Interviewer: The target is a DUF4258 domain-containing protein from Actinomycetes: MVLTYTYHARQRMRRRRVAEADVEHALRHHVERVTTPKDSIRYRGPGVNGGILKVWVVPDAGLTADKIIKSVAWDGVGDD

The starting nanobody, numbered sequentially along its chain, is: QVQLQESGGGLVQPGGSLRLSCAASGFTFSSYQMNWVRQAPGEGREWVSSISAKGRYTYYADSVKGRFTIARDNVKNTLYLLMDSLKSDDTAVYYCARRKNAGGNSMEAYDSWGQGTQVTVSS

The predicted pose of the binder on its target:
Amino acid sequence: MVLTYTYHARQRMRRRRVAEADVEHALRHHVERVTTPKDSIRYRGPGVNGGILKVWVVPDAGLTADKIIKSVAWDGVGDD
Amino acid sequence: QVQLQESGGGLVQPGGSLRLSCAASGFTFSSYQMNWVRQAPGEGREWVSSISAKGRYTYYADSVKGRFTIARDNVKNTLYLLMDSLKSDDTAVYYCARRKNAGGNSMEAYDSWGQGTQVTVSS
């Protein structure tokens, strides 16, 4: 699985202390995958040390495991 | 004061089962995702499992997936870990931990810890 990170995603990762390993882990072990109103796919899964991470990716055609990461955020109170 | 207290640890043979409990008080338990983290002798702390505030989502480390089940009872303010098919690598102190919102990717994101309960798996 090859991940490409946009400039925006990189900025979010720095501010929110998200490592590439957390994104990879969350995508591999995701428990939620939904289409968002802003033309993206949101995954929800665990980071390496157990934080719950939301990952937004560019919609794909289902042809590859490779993904372009648009944004990341740790899950907050009330998200379920 | 936030308090977390684990119980249910013990000595078991390989292949055995245990159920851990964590009694929570001093905060609105149903508003927080809750977590199990373990630490083997001489090792760093290792995340084991998490459950969302309402229990809708459960998450497992690869090393325990399919063998462990996390659950919560928001009426009794209690977190559980059901451990099946235990093996020697599961020997550790198991901690109940609360994770602060947006806490980052380190163990420092856990802002409250229980005292831990020992699980020992030996033949």

Every structure here is computed, so each effect on binding is a prediction, not a measurement.

The first trial swaps the binder's Y to F at position 57 and N to H at position 105. What happens?

Designer: The pair is expected to enhance affinity and becomes the incumbent. In CDR3, H105 keeps the hydrogen bonds to target R17, D22 and N49, and rests against A19 and D22 instead of W74. In CDR2, F57 gives up a hydrogen bond to target E32 and contact with D80. The histidine ring may fit better, but neither swap can be credited alone.

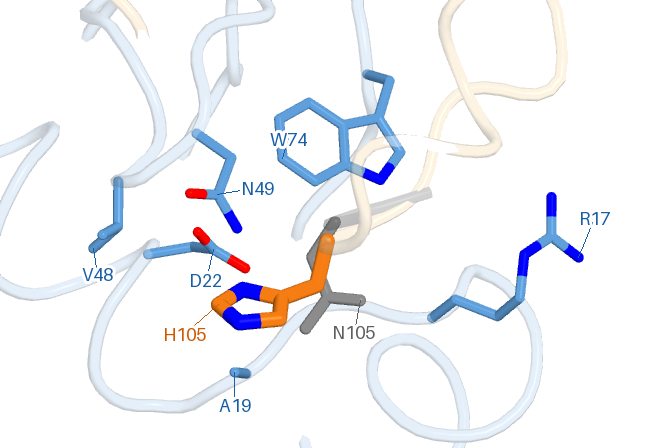
N to H at position 105, with the old side chain gray, the new one orange, and target residues including R17, D22 and N49 blue. Each close-up shows one of several predicted models, with close polar atoms joined by dashes; the text counts only contacts that most of the models share.

Interviewer: What about S to N at position 52 and R to S at position 56, both in CDR2?

Designer: Predicted affinity is about unchanged, so the incumbent stays. N52 loses serine's hydrogen bond to target D80, apparently at little cost. The arginine only grazed target E32 and D80, so it probably had little to lose.

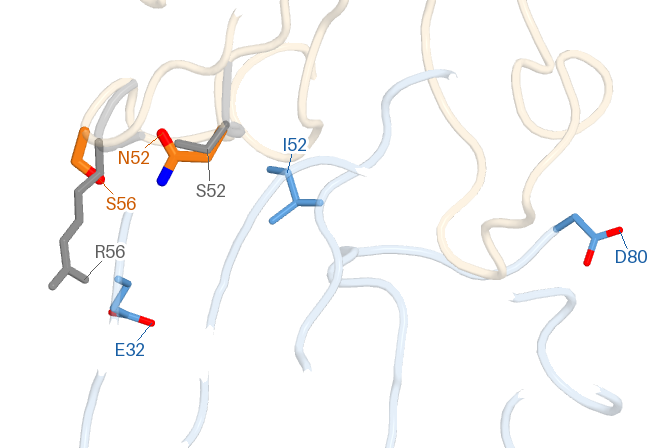
S to N at position 52 and R to S at position 56, near target E32, I52 and D80.

Interviewer: And S to T at position 52 with Y to H at position 110?

Designer: The modelled interaction gets weaker. T52 keeps the hydrogen bond to target D80, but in CDR3, H110 loses tyrosine's bond to the backbone of target N49. The shorter ring is a plausible cause, although binder R99 picks up a bond to that backbone.

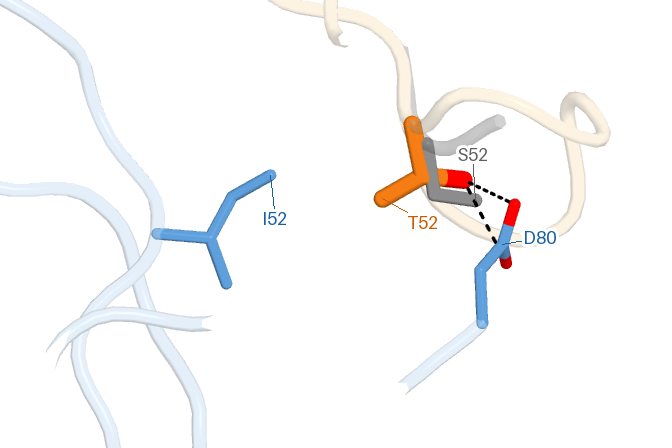
S to T at position 52, beside target I52 and D80.

Interviewer: How do A to N at position 53 and K to N at position 54 fare?

Designer: They are expected to reduce affinity. Both original CDR2 residues hydrogen-bond to target D80 through their backbones, whereas the asparagines only brush it. Side chains can affect backbone bonds, perhaps here by altering the loop's shape.

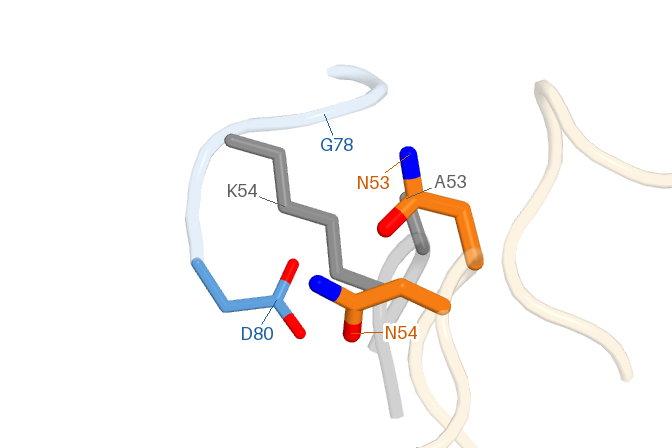
A to N at position 53 and K to N at position 54, near target G78 and D80.

Interviewer: What follows from S to D at position 50 and R to Y at position 56?

Designer: The modelled interaction gets much weaker. Binder D50 gains a hydrogen bond to the backbone of target G51, which serine hardly reached, and Y56 leans on target D80, but F57 loses target V31. Confining a negative charge in the interface may cost more than the bond repays.

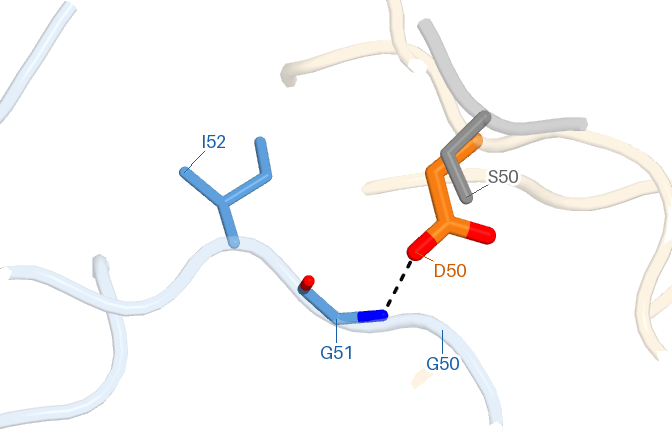
S to D at position 50, beside target G50, G51 and I52.

Interviewer: In CDR3, what about R to N at position 99 and H to K at position 105?

Designer: That is expected to reduce affinity sharply. In the incumbent, R99 lies against target G51, and H105 bonds to target R17, D22 and N49. The variant cannot be placed reliably, so there are no new contacts to explain the drop.

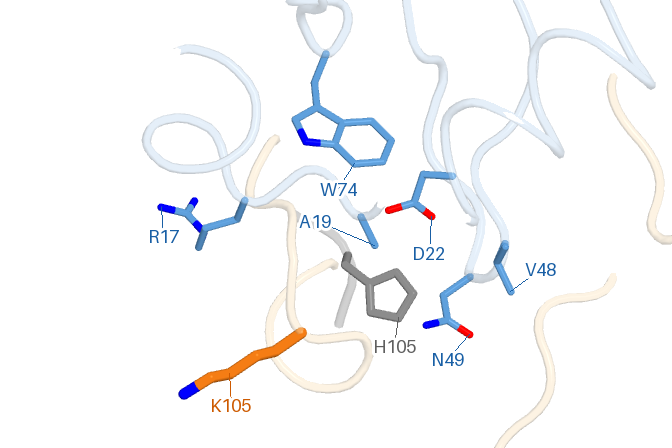
H to K at position 105, overlaid on the incumbent's pose near target R17, D22 and N49.

Interviewer: And S to G at position 50 with Y to R at position 110?

Designer: The modelled interaction weakens. R110 preserves the bond to the backbone of target N49, and glycine loses only faint contact with target G50 and G51. The contacts don't explain this well; added flexibility or the missing aromatic ring might matter.

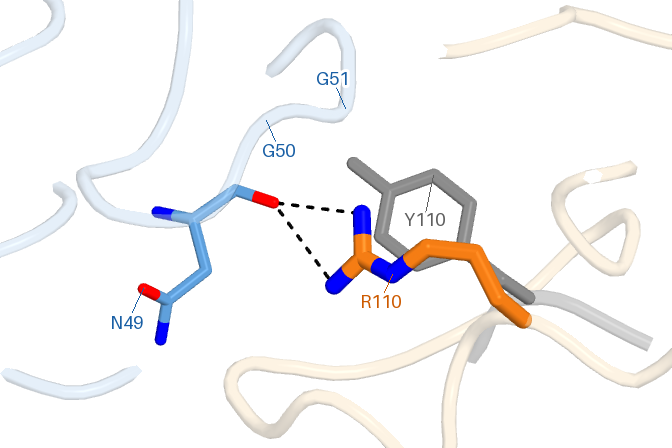
Y to R at position 110, beside target N49, G50 and G51.

Interviewer: Take G to W at position 103 and M to T at position 107. What changes?

Designer: The modelled interaction becomes far weaker, with no dependable bound arrangement. Previously, G103 made a backbone hydrogen bond to target R17, and M107 rested on target N49. Tryptophan may be too bulky for this stretch of CDR3, though losing methionine could also contribute.

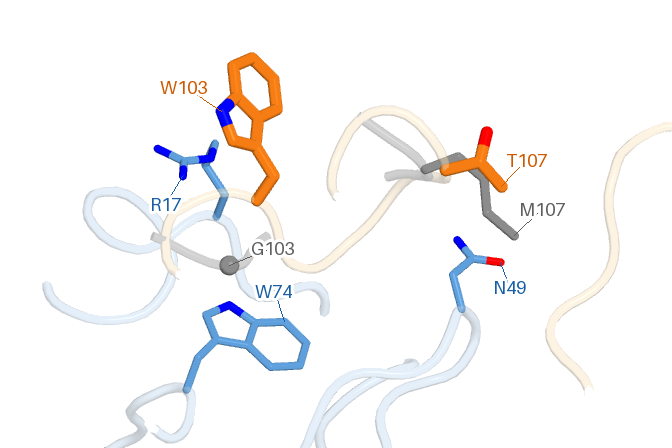
G to W at position 103 and M to T at position 107, overlaid on the incumbent's pose near target R17, N49 and W74.

Interviewer: What about A to Y at position 53 and T to K at position 58?

Designer: Expected affinity stays about level, and neither swap is kept. Y53 retains the backbone bond to target D80 and adds contact with G76 and V77, while K58 loses a glancing touch on target V31. Extra contact does not necessarily bring a predicted gain.

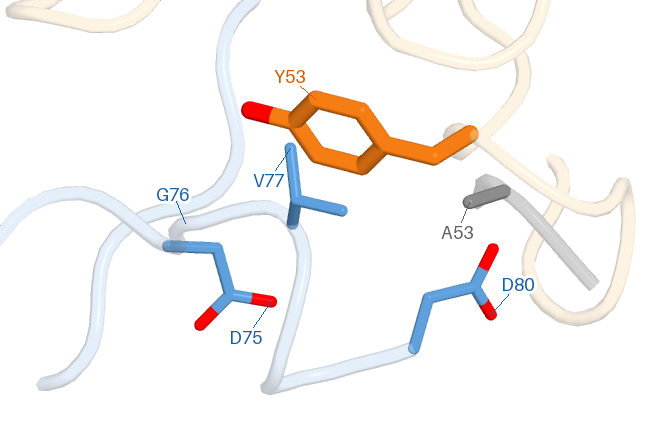
A to Y at position 53, near target G76, V77 and D80.

Interviewer: How does the trial with G to Q at position 103 and H to N at position 105 go?

Designer: It is expected to reduce affinity greatly. Both positions lose their backbone hydrogen bonds to target R17, although N105 still bonds to target D22 and N49. Glycine may permit a loop shape that larger residues disfavor.

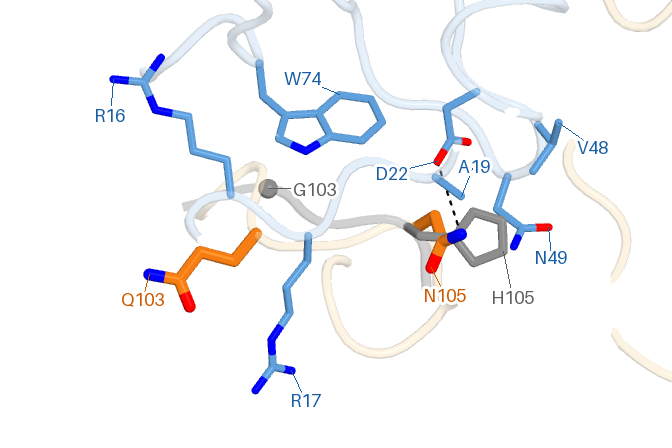
G to Q at position 103 and H to N at position 105, near target R17, D22 and W74.

Interviewer: And G to S at position 104, again with H to N at position 105?

Designer: The modelled interaction gets weaker. S104 presses on target R17, which glycine only skimmed, while position 105 loses its hydrogen bonds to target R17 and D22. Even a small side chain may nudge its neighbor out of place, but the two effects aren't separated.

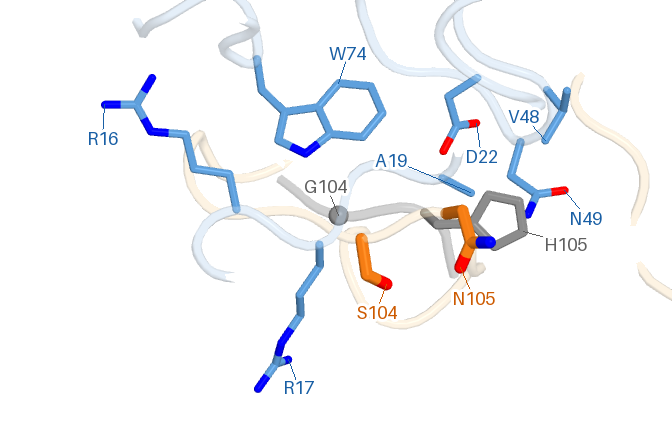
G to S at position 104 and H to N at position 105, near target R17, A19 and D22.

Interviewer: What comes of Q to F at position 33, in CDR1, with T to K at position 58?

Designer: The modelled interaction gets stronger, and both swaps join the incumbent. Glutamine contacted only target I52; F33 also spreads over D75, V77 and G78. K58, like threonine, scarcely meets target V31, and it appeared in a neutral pair earlier. The broad aromatic face covering the target loop is therefore the likelier contributor.

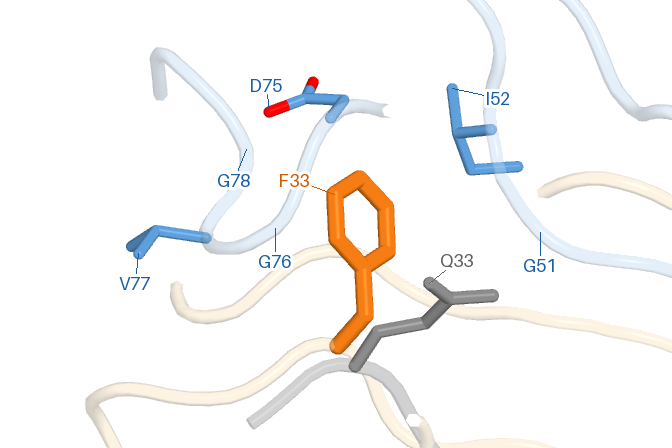
Q to F at position 33, near target I52, D75, V77 and G78.

Interviewer: What about G to Y at position 104 and M to H at position 107?

Designer: Those are expected to reduce affinity severely, and the binder's placement becomes uncertain. G104 sat lightly beside target R16, R17 and W74, with M107 against target N49. Tyrosine may not fit there, or histidine may be a poor substitute for flexible methionine.

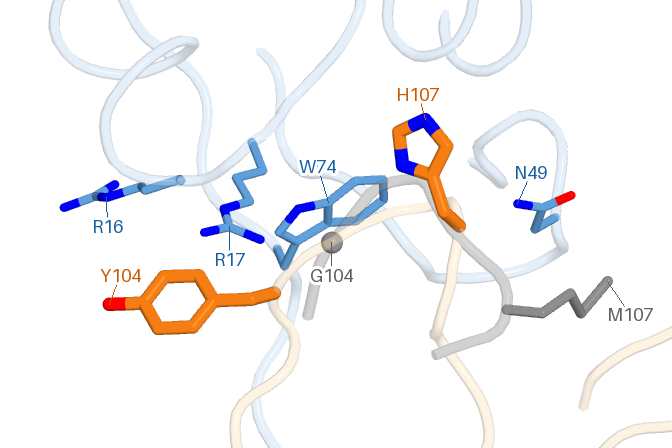
G to Y at position 104 and M to H at position 107, with target R16, R17, N49 and W74.

Interviewer: And F to Y at position 33 with S to P at position 52?

Designer: The modelled interaction holds roughly steady, so the incumbent remains. Y33 keeps the ring's contacts and adds a hydrogen bond to target D75, while P52 loses serine's bond to target D80. The effects may cancel, or both may be small.

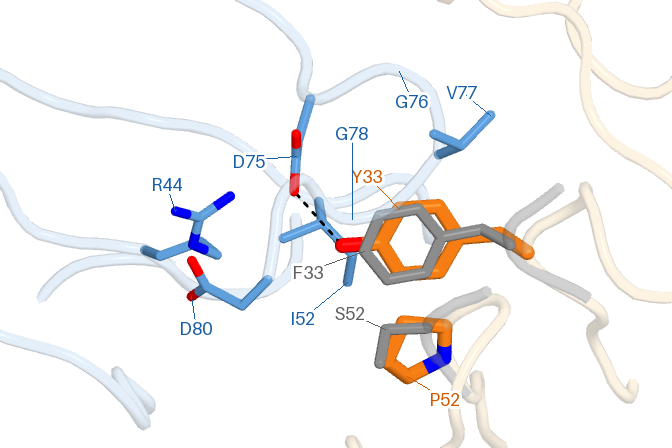
F to Y at position 33 and S to P at position 52, near target I52, D75 and D80.

Interviewer: Suppose S to P at position 52 comes with F to Y at position 57?

Designer: That combination is expected to reduce affinity. Y57 regains the hydrogen bond to target E32, while P52 touches target G78 and D80 without bonding. Proline lacks a hydroxyl and stiffens the backbone, a possible cost that this tyrosine doesn't offset.

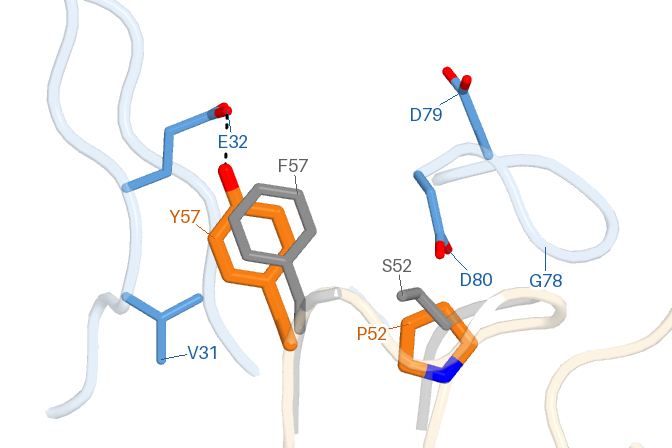
S to P at position 52 and F to Y at position 57, near target V31, E32 and D80.

Interviewer: What happens with F to E at position 33 and H to N at position 105?

Designer: The modelled interaction gets much weaker, and the binder shifts on the target. E33 bonds to the backbone of target I52 but leaves D75, V77 and G78. N105 keeps the hydrogen bonds but loses histidine's snug fit against target A19 and D22. Glutamate probably suits the acidic loop around target D75 poorly, though both swaps may contribute.

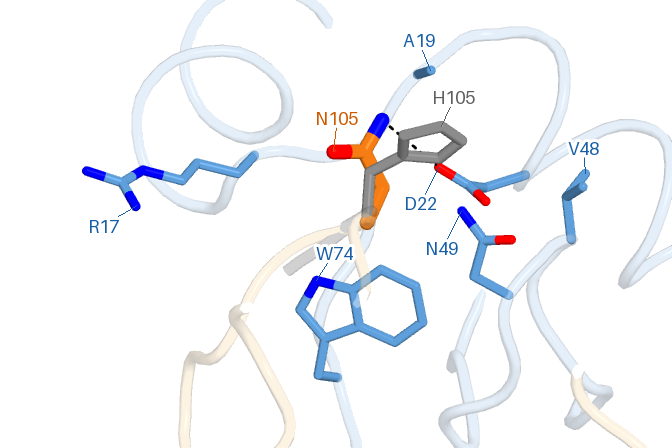
H to N at position 105, near target R17, A19, D22 and N49.

Interviewer: How about S to Y at position 31 and S to T at position 52?

Designer: Together they are expected to enhance affinity, making a new incumbent. In CDR1, serine hardly reached target V77; Y31 lies against V77 and G78 and bonds backbone to backbone with G78. Binder F33 gains a similar bond with target G76. T52 keeps the bond to target D80 and fits against it more closely. Threonine also appeared in a losing pair, so CDR1 may matter more, but that isn't isolated.

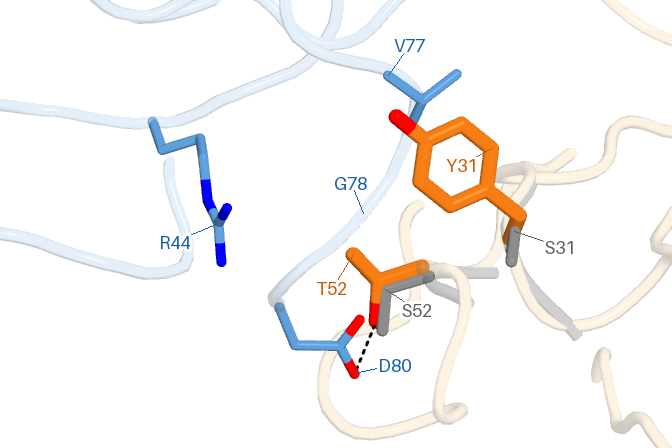
S to Y at position 31 and S to T at position 52, near target V77, G78 and D80.

Interviewer: And Y to T at position 31 with G to A at position 104?

Designer: The modelled interaction weakens. T31 keeps the backbone bond to target G78, but both it and F33 lose contact with target V77. A104 presses on target R17, as serine did. Lost aromatic cover or crowding in CDR3 could account for it.

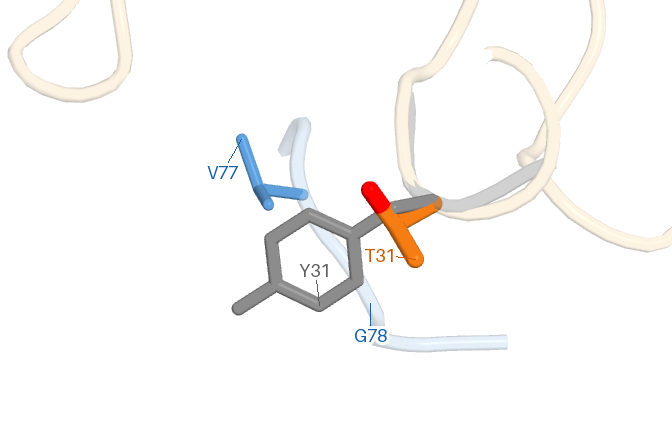
Y to T at position 31, beside target V77 and G78.

Interviewer: Which design comes out best overall?

Designer: The incumbent carrying Y31, F33, T52, F57, K58 and H105. Its modelled interaction is far stronger than the starting design's, and its interface is confidently predicted. Its sequence is: QVQLQESGGGLVQPGGSLRLSCAASGFTFSYYFMNWVRQAPGEGREWVSSITAKGRFKYYADSVKGRFTIARDNVKNTLYLLMDSLKSDDTAVYYCARRKNAGGHSMEAYDSWGQGTQVTVSS

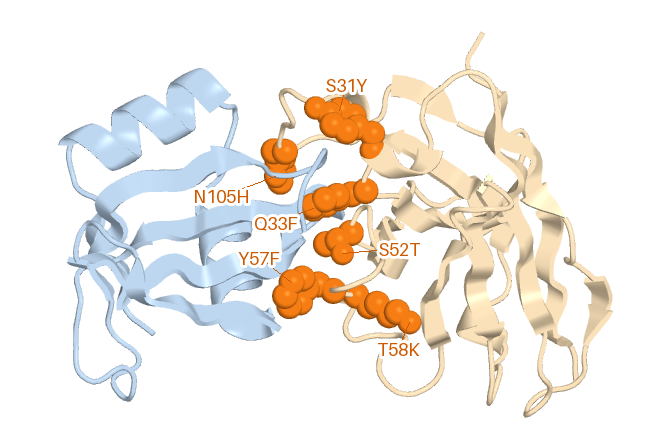
The whole final complex, with the target pale blue, the binder pale orange, and side chains that differ from the start as orange spheres.

Interviewer: What does this target want from a binder?

Designer: The predictions favor aromatic rings at binder positions 31 and 33, covering target I52 and the loop from D75 to G78. They favor a small hydroxyl-bearing residue at binder position 52, joining the CDR2 backbone around target D80. In CDR3, they favor H105 against target R17, A19 and D22, and Y110 reaching the backbone of target N49. Binder W47, F57 and Y59 supply further aromatic contact around target V31 and P46, though only position 57 among them was varied.

The predictions argue for keeping binder G103 and G104, and more tentatively R99 and M107. They disfavor acidic residues at binder positions 33 and 50, and paired asparagines at 53 and 54. Because the swaps all came in pairs, each single-position preference remains an inference.